Engineer: The target is an Lcl C-terminal domain-containing protein from Xanthomonadales, possibly just one domain of it: MLTLKIHPEGTVDIGIDSPAAGITVSAPAPLLPPKLEWSATLCDGKSVDYAAAEKACAALGEGWRLPTRMELESILDLTRHNPAIDTVRFPDTKSDWYWTSTPCSWAPSCAWIVSFDRGDAGHNDRYGKACVRAVRVVSAGQ

The starting design is an antibody Fv: VH: QVQLKESGPGILQPSQTLSLTCSFSGFSLSRVGVLISWIRQPSGKGLEWLAHINWQDNKLYNPSLKSRLKISKDTSNNQVFLKITSVDTADTATYYCVQIAESYWGQGTSVTVSS VL: DIVLTQSPGSLAVSLGQRATISCRASESLLYDGDNYLHWYQQKPGQPPKLLIYRASNRASGIPDRFSGSGSRTDFTLTINPVEADDVATYYCQQLYEEPFTFGAGTKLEIK

Here is the predicted structure of the unmutated complex.
């Protein structure tokens, strides 16, 4: 019998209890991403440069920040388009590029952006513009 | 297949404006994340970054040369341009256009500024 | 501007031996756990070719006798064993902040 214990911070304890195999294994593993809280689209839906995007996220208060690329991609719904997201949960998502905090592989003056038109990923220099949605981790001590 | 090709005047005289063209094949300048840079190299010497332009028309220049540089693009013809005003012999170099994120380099174009 | 100082300016190495090239940055190149220092090989009449990105990662198609190491301000390119095809000038480059800058180069020769 496989047992799973999922901790609020996103780590997972895996217990394997199999009488036929004679093995019991228990290890904490972060199999699930941390629980995240998402803002609305910020800056009145306008595209802004990276510095303005960071400032808009920080203005929401403690713990609010730009999402990483993986975090922002986690709210894509690729069964939809224009926008590629659950619009009941995220009703004011623009069908446009959104900033992430993940630096480009070649230079930190560039960051990844995610399109909610069709779910593509790309990158943009920090003086370029993209839409803003903030995230906060709420899994630990919520 | 991605290719970048530079073209320029070969030889020009001091005080003239150097005009360089970079032509591309294998990708579009409108592709998200495209960033084209100009880099030059005097004969037998090191490399100097000059400017870049991205797919959203954001531009950045080397501050030591900023007053003399102008970068632009023509997305429909898949070309990027660099102008350097008021050239002198210090501008003699091989000029490269580079798609820097993926390290695609043109073969370079030689420019000589002679009196 | 970030200054990259390469040493030596040139070196001569016997075939099959180890070549070591140093690059020192005037400021730390570390950002979010990665060092934005890249190494290029340039042969006469050719554009530079990327060897190593982010200090220690080999570019596609680069043999494992090329390796990079170092962090923050001190970086090393190692070629071991040196082969005849490695005769070239080697440059370090930072993409940490504009203006992007290069080292002055290290010319490798076979003795």
């Amino acid at each position: 019998m496989l047992t799973l214990k999922i901790h609020p911070e996103g780590t997972v304890d895996i217990g394997i209890d199999s009488p036929a195999a004679g093995i019991t294994v228990s290890a904490p593993a972060p199999l699930l991403p941390p629980k995240l809280e998402w803002s609305a689209t910020l800056c009145d839906g306008k595209s802004v440069d990276y510095a303005a995007a960071e400032k808009a996220c920080a203005a929401l208060g403690e713990g609010w920040r730009l999402p990483t690329r993986m975090e922002l991609e986690s709210i894509l719904d690729l069964t939809r388009h224009n926008p590629a997201i659950d619009t009941v949960r995220f009703p004011d998502t623009k069908s446009d590029w959104y900033w992430t905090s993940t630096p480009c592989s070649w230079a930190p003056s560039c960051a990844w952006i995610v399109s909610f038109d069709r779910g593509d990923a790309g990158h943009n220099d920090r003086y370029g513009k993209a839409c803003v949605r903030a995230v906060r981790v709420v899994s630990a001590g919520q | 297949q991605v290719q970048l090709k530079e073209s320029g005047p070969g030889i020009l005289q001091p005080s003239q404006t150097l005009s360089l063209t970079c032509s591309f094949s294998g990708f579009s300048l409108s592709r998200v994340g495209v960033l084209i840079s100009w880099i030059r190299q005097p004969s037998g010497k090191g490399l100097e970054w000059l400017a870049h332009i991205n797919w959203q028309d954001n531009k950045l220049y080397n501050p030591s040369l900023k007053s003399r540089l102008k970068i632009s693009k023509d997305t429909s013809n898949n070309q990027v341009f660099l102008k350097i005003t008021s050239v002198d012999t210090a501008d003699t170099a091989t000029y490269y256009c580079v798609q820097i994120a993926e390290s695609y380099w043109g073969q370079g174009t030689s420019v000589t500024v002679s009196s | 501007d970030i200054v990259l100082t390469q040493s030596p300016g040139s070196l001569a190495v016997s075939l099959g031996q180890r070549a070591t090239i140093s690059c020192r940055a005037s400021e730390s190149l570390l950002y979010d756990g990665d060092n934005y220092l890249h190494w290029y090989q340039q042969k006469p009449g050719q554009p530079p070719k990327l060897l190593i990105y982010r200090a220690s990662n080999r570019a596609s198609g680069i043999p494992d006798r090329f390796s990079g190491s170092g962090s923050r301000t001190d970086f090393t390119l190692t070629i071991n064993p040196v082969e005849a095809d490695d005769v070239a000038t080697y440059y370090c480059q930072q993409l940490y902040e504009e203006p992007f800058t290069f080292g002055a180069g290290t010319k490798l020769e076979i003795k």

How does it sit?

Analyst: It has no reliably predicted placement. All structures and binding changes here come from computation, not experiment. H: and L: mark the antibody's heavy and light chains, each numbered sequentially; target residues have no prefix.

Engineer: What do H:G33L, H:Q56H and L:Y36I do together?

Analyst: Predicted binding is weaker. They alter CDR-H1, CDR-H2 and CDR-L1, but with the placement still uncertain, no contact explains the loss.

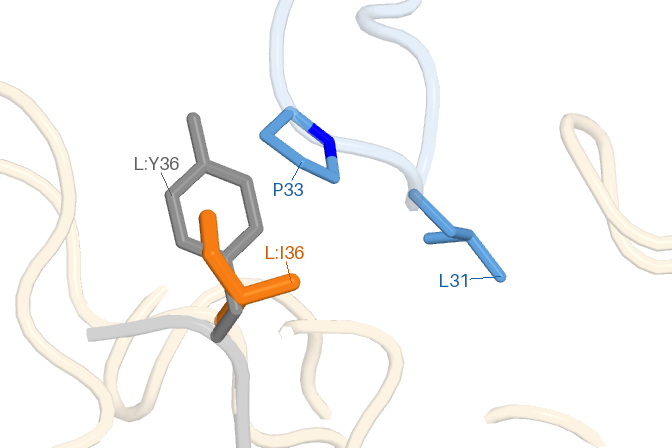
L:Y36I near target L31 and P33, with the old binder laid onto the new pose; close-ups show old side chains gray, new ones orange and target residues blue. The close-ups each come from a single predicted structure, whose polar contacts are dashed; a bond that most other predictions lack is treated as absent in the text.

Engineer: And H:N54R and H:L60P in CDR-H2, with L:L95F in CDR-L3?

Analyst: This variant is expected to be a weaker binder than the start. It also fails to settle on the target, and the three effects cannot be separated.

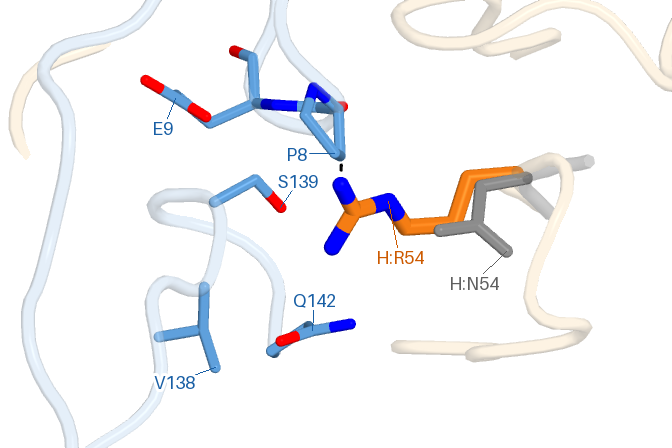
H:N54R near target P8, E9, V138, S139 and Q142, with the old binder laid onto the new pose.

Engineer: What about H:L35F alone?

Analyst: It is expected to reduce affinity. An aromatic ring replaces a branched side chain in CDR-H1, but there is no dependable pose to show why that hurts.

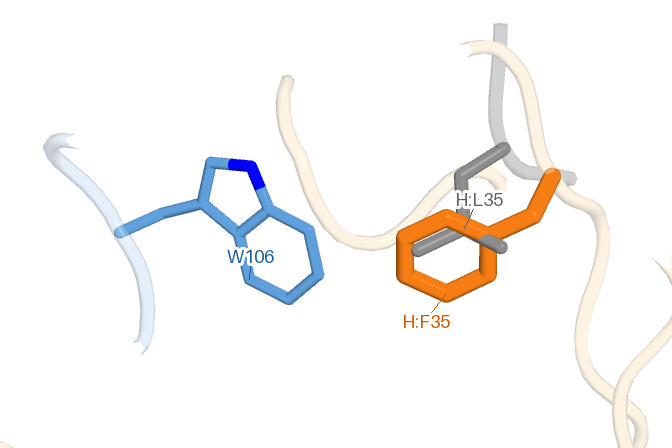
H:L35F with target W106.

Engineer: How does L:E98P in CDR-L3 fare?

Analyst: Predicted binding is stronger, making it the current lead. The proline has no consistent target contact, yet the antibody now takes a definite position. Stiffening the loop or removing the negative charge may help indirectly.

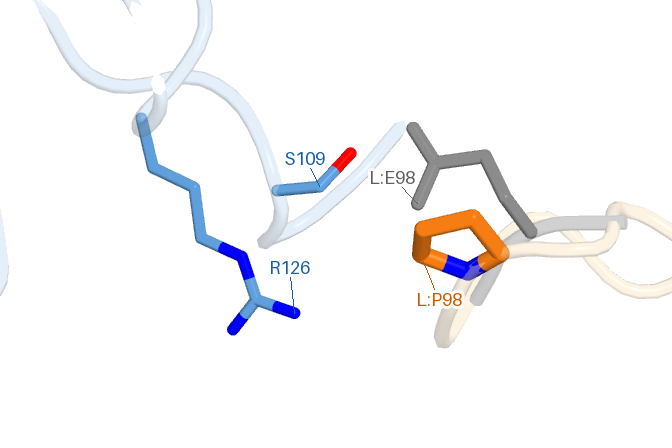
L:E98P with target S109 and R126.

Engineer: What does H:N54H do to that lead?

Analyst: It is expected to reduce affinity sharply. The CDR-H2 asparagine hydrogen-bonds to N124, whereas with histidine the pose becomes uncertain. A bulkier ring probably cannot reproduce the small amide's geometry.

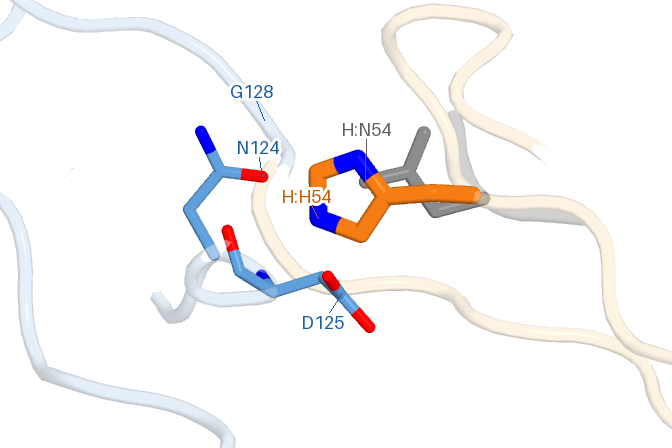
H:N54H near target N124, D125 and G128, with the variant laid onto the earlier design's pose.

Engineer: And H:V32S in CDR-H1?

Analyst: Predicted binding weakens. Valine rests against W97 and G122, on the target's strands, and with serine the placement is unreliable again. A small polar group likely covers the tryptophan poorly.

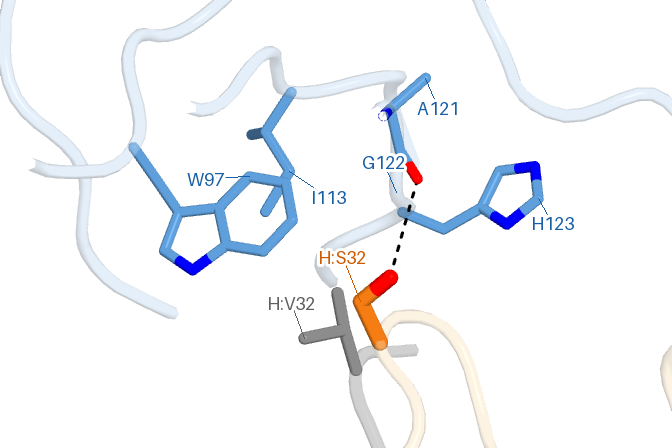
H:V32S with target W97, I113, A121, G122 and H123.

Engineer: What happens with H:I100Y in CDR-H3?

Analyst: That mutation is expected to enhance affinity and joins the current lead. Isoleucine lies against W106, while tyrosine has no lasting contact, but the pose shifts. H:L35 now meets D125, L:Y36 meets S109, and L:Y31 hydrogen-bonds to E54. The contacts of H:V32 with G122 and H:N58 with Y127 go, as does the bond from H:N54 to N124. The benefit may come from this repositioning.

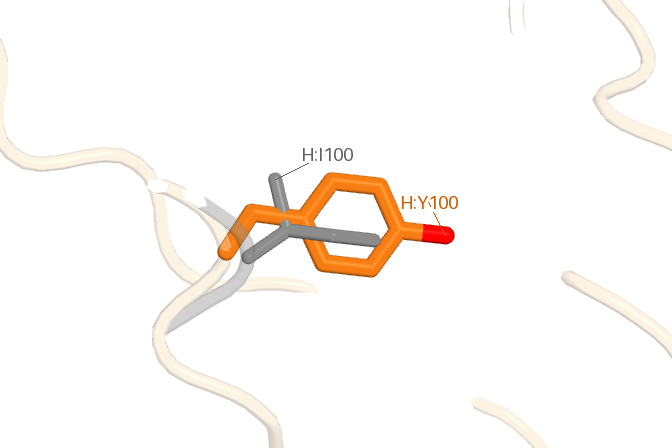
H:I100Y, with the old binder laid onto the new pose and no target residue close enough to draw.

Engineer: How about combining H:A101K, L:R54P and L:F100Y?

Analyst: The variant is expected to be a stronger binder, so all three carry forward. In CDR-H3, alanine only grazes W106, whereas the longer lysine lies against W106 and H123 and hydrogen-bonds to H123. In CDR-L2, proline gives up arginine's bonds to the C104 and A107 backbone and just brushes S105. In CDR-L3, tyrosine trades phenylalanine's contact with Y127 for packing and a hydrogen bond at S109.

L:Y36 also gains a bond to the C104 backbone, and L:Y31 and L:D32 reach P103. L:Y31 loses E54, and L:H38 loses P108. No single mutation can take the credit.

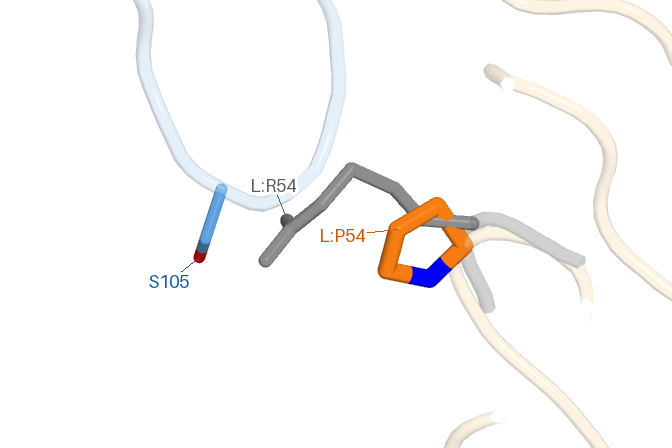
L:R54P near target S105, with the old binder laid onto the new pose.

Engineer: What does H:I36V in CDR-H1 do?

Analyst: Predicted binding is weaker. Neither residue touches the target consistently, so the smaller side chain may act through the antibody's own packing. H:L35 gains P108 and L:Y31 regains E54, but L:Y31 leaves P103, and L:Y36 loses both P108 and its C104 bond.

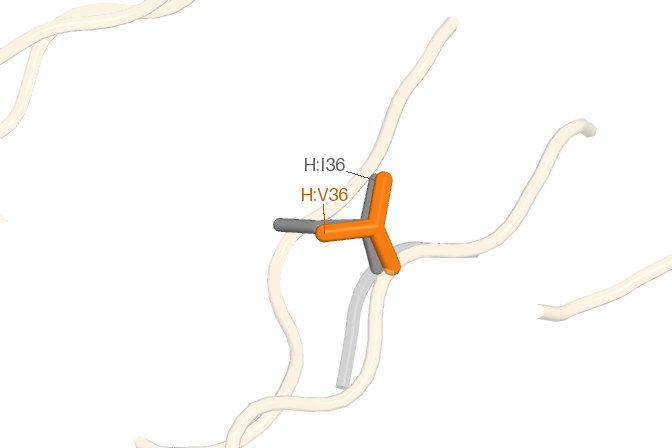
H:I36V, with no target residue close enough to draw.

Engineer: And H:L60V in CDR-H2?

Analyst: It is expected to reduce affinity. Both side chains touch Y127, but the shorter valine may change how the antibody sits. L:Y31 and L:D32 leave P103, and L:Y36 loses its C104 bond. Their new contacts, L:Y31 with Y50 and E54 and L:Y36 with R126, apparently do not compensate.

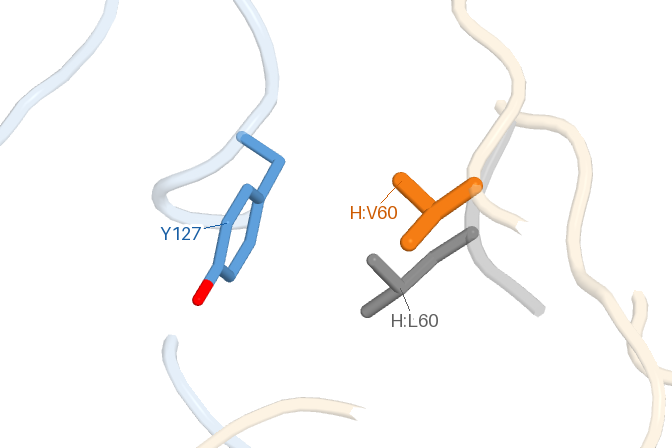
H:L60V with target Y127.

Engineer: What comes of H:G33W?

Analyst: This variant is expected to be a much weaker binder. The CDR-H1 glycine makes a backbone-to-backbone hydrogen bond with H123. Tryptophan instead presses against W106 and H123, while H:V32 and H:W55 bond to the H123 backbone. L:Y53 gains S105 and L:D32 loses P103. Despite the added contacts, the bulk probably disturbs a close approach that glycine allows.

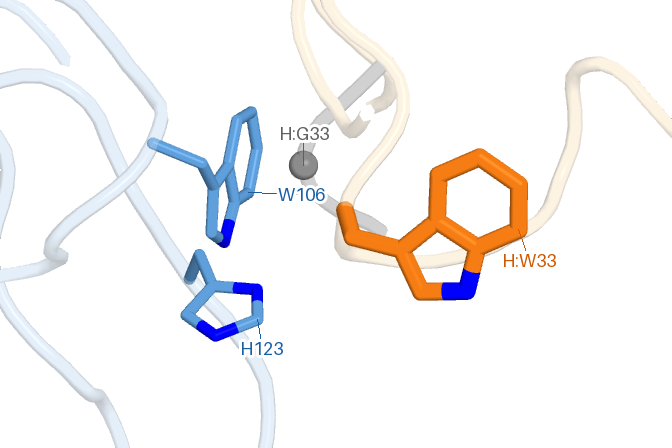
H:G33W with target W106 and H123.

Engineer: And H:N58S in CDR-H2?

Analyst: Predicted binding is about the same, and the current lead keeps asparagine. Serine preserves the hydrogen bond to the Y127 backbone but loses the packing against Y127 and G128, and H:L35 loses D125. The bond may matter more here than the packing.

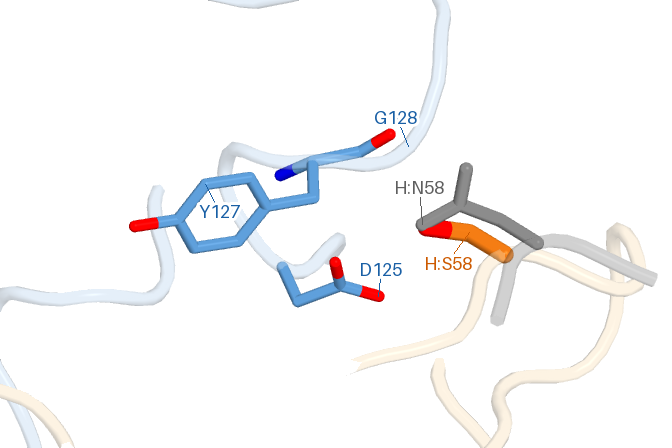
H:N58S with target D125, Y127 and G128.

Engineer: How does L:L95N fare?

Analyst: Predicted binding is far weaker. Leucine in CDR-L3 sits against A107, and asparagine exchanges that for a hydrogen bond to S109. A polar bond seems a poor substitute for leucine's fit against this loop.

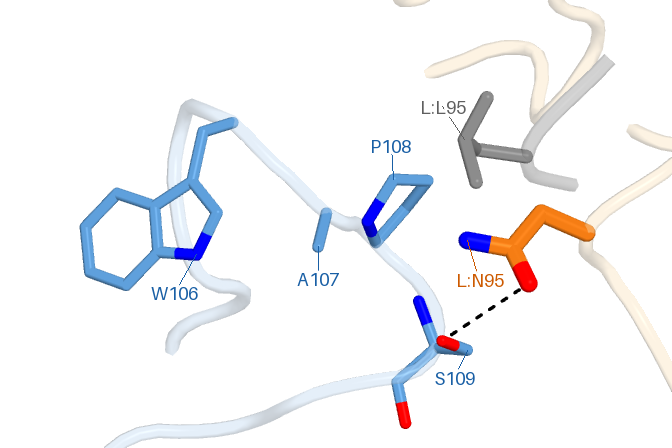
L:L95N with target W106, A107, P108 and S109.

Engineer: What about L:L95M?

Analyst: It too is expected to reduce affinity greatly. Methionine keeps A107 and adds W106, so the contacts alone do not explain the loss. Taken with the asparagine result, this suggests that leucine's branched shape matters as well as its nonpolar character.

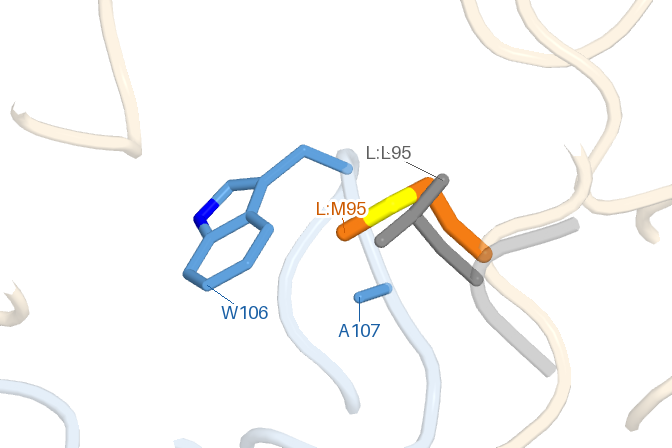
L:L95M with target W106 and A107.

Engineer: And H:L35N?

Analyst: The variant is expected to be a far weaker binder. Leucine lies against D125, and with asparagine no reliable pose remains. Since phenylalanine also fares worse in the starting design, the position may need both leucine's size and its nonpolar surface.

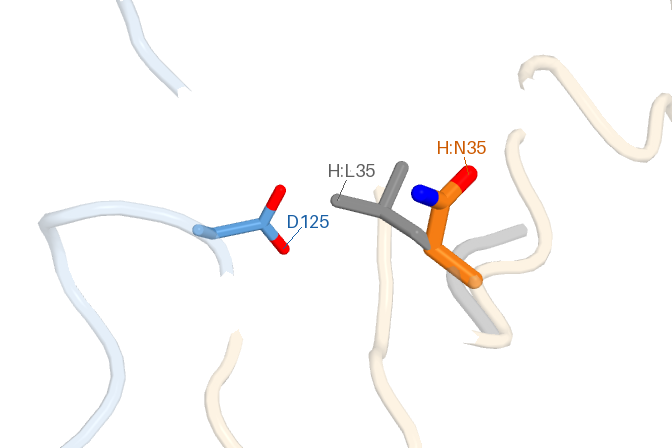
H:L35N with target D125.

Engineer: What does L:Y36I do by itself in the current lead?

Analyst: Predicted binding is much weaker. The CDR-L1 tyrosine spreads across W106, A107 and P108 and hydrogen-bonds to the C104 backbone. Isoleucine keeps only P108, probably because it lacks the ring's reach and the hydroxyl.

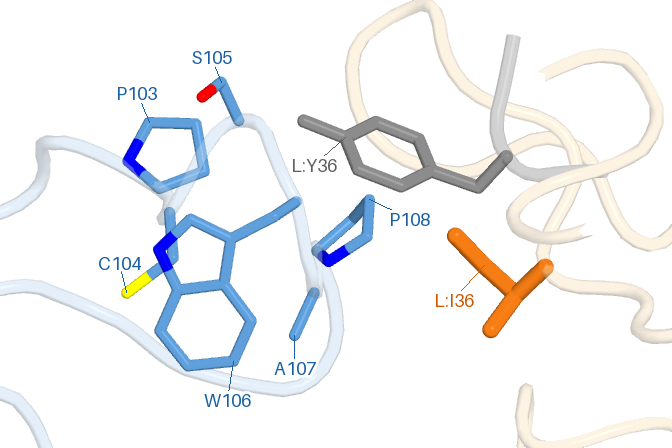
L:Y36I with target P103, C104, S105, W106, A107 and P108.

Engineer: Which design is best overall?

Analyst: The one carrying H:I100Y, H:A101K, L:R54P, L:E98P and L:F100Y. Its modelled interface is confident, and its predicted binding is far stronger than the start's.

Its sequence is: VH: QVQLKESGPGILQPSQTLSLTCSFSGFSLSRVGVLISWIRQPSGKGLEWLAHINWQDNKLYNPSLKSRLKISKDTSNNQVFLKITSVDTADTATYYCVQYKESYWGQGTSVTVSS VL: DIVLTQSPGSLAVSLGQRATISCRASESLLYDGDNYLHWYQQKPGQPPKLLIYPASNRASGIPDRFSGSGSRTDFTLTINPVEADDVATYYCQQLYEPPYTFGAGTKLEIK

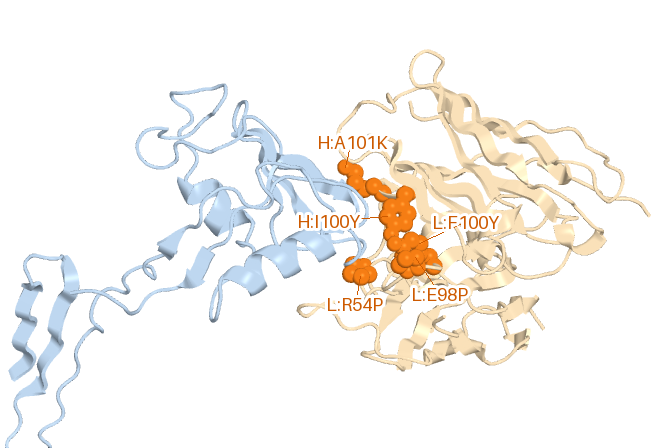
The whole final complex, with the target pale blue, the binder pale orange and side chains that differ from the start as orange spheres.

Engineer: So what does this target want from a binder?

Analyst: The predictions favor gripping two stretches. On the loop from P103 to S109, they favor an aromatic ring with a hydroxyl at L:Y36 and a branched, nonpolar side chain at L:L95. L:Y31, L:D32, L:H38 and L:Y100 add contacts there, and H:K101 bridges W106 and H123, though none of these is assessed alone.

Along H123 to K129, they favor glycine at H:G33, leucines at H:L35 and H:L60, and a compact amide at H:N54, which bonds to N124 and D125 in the best design. H:W55 and H:Q56 also bond to N124, while H:N58 tolerates serine, another small hydrogen-bonding residue. Nearby, nonpolar H:V32 covers W97.

L:P98, which ends up against Y127, is favored too, as are H:Y100 and H:I36, which seem to help indirectly. The predictions argue against bulk at H:G33 or H:N54, polar replacements for the nonpolar contacts, and changes that pull CDR-L1 away from P103 and C104, even when new contacts appear elsewhere.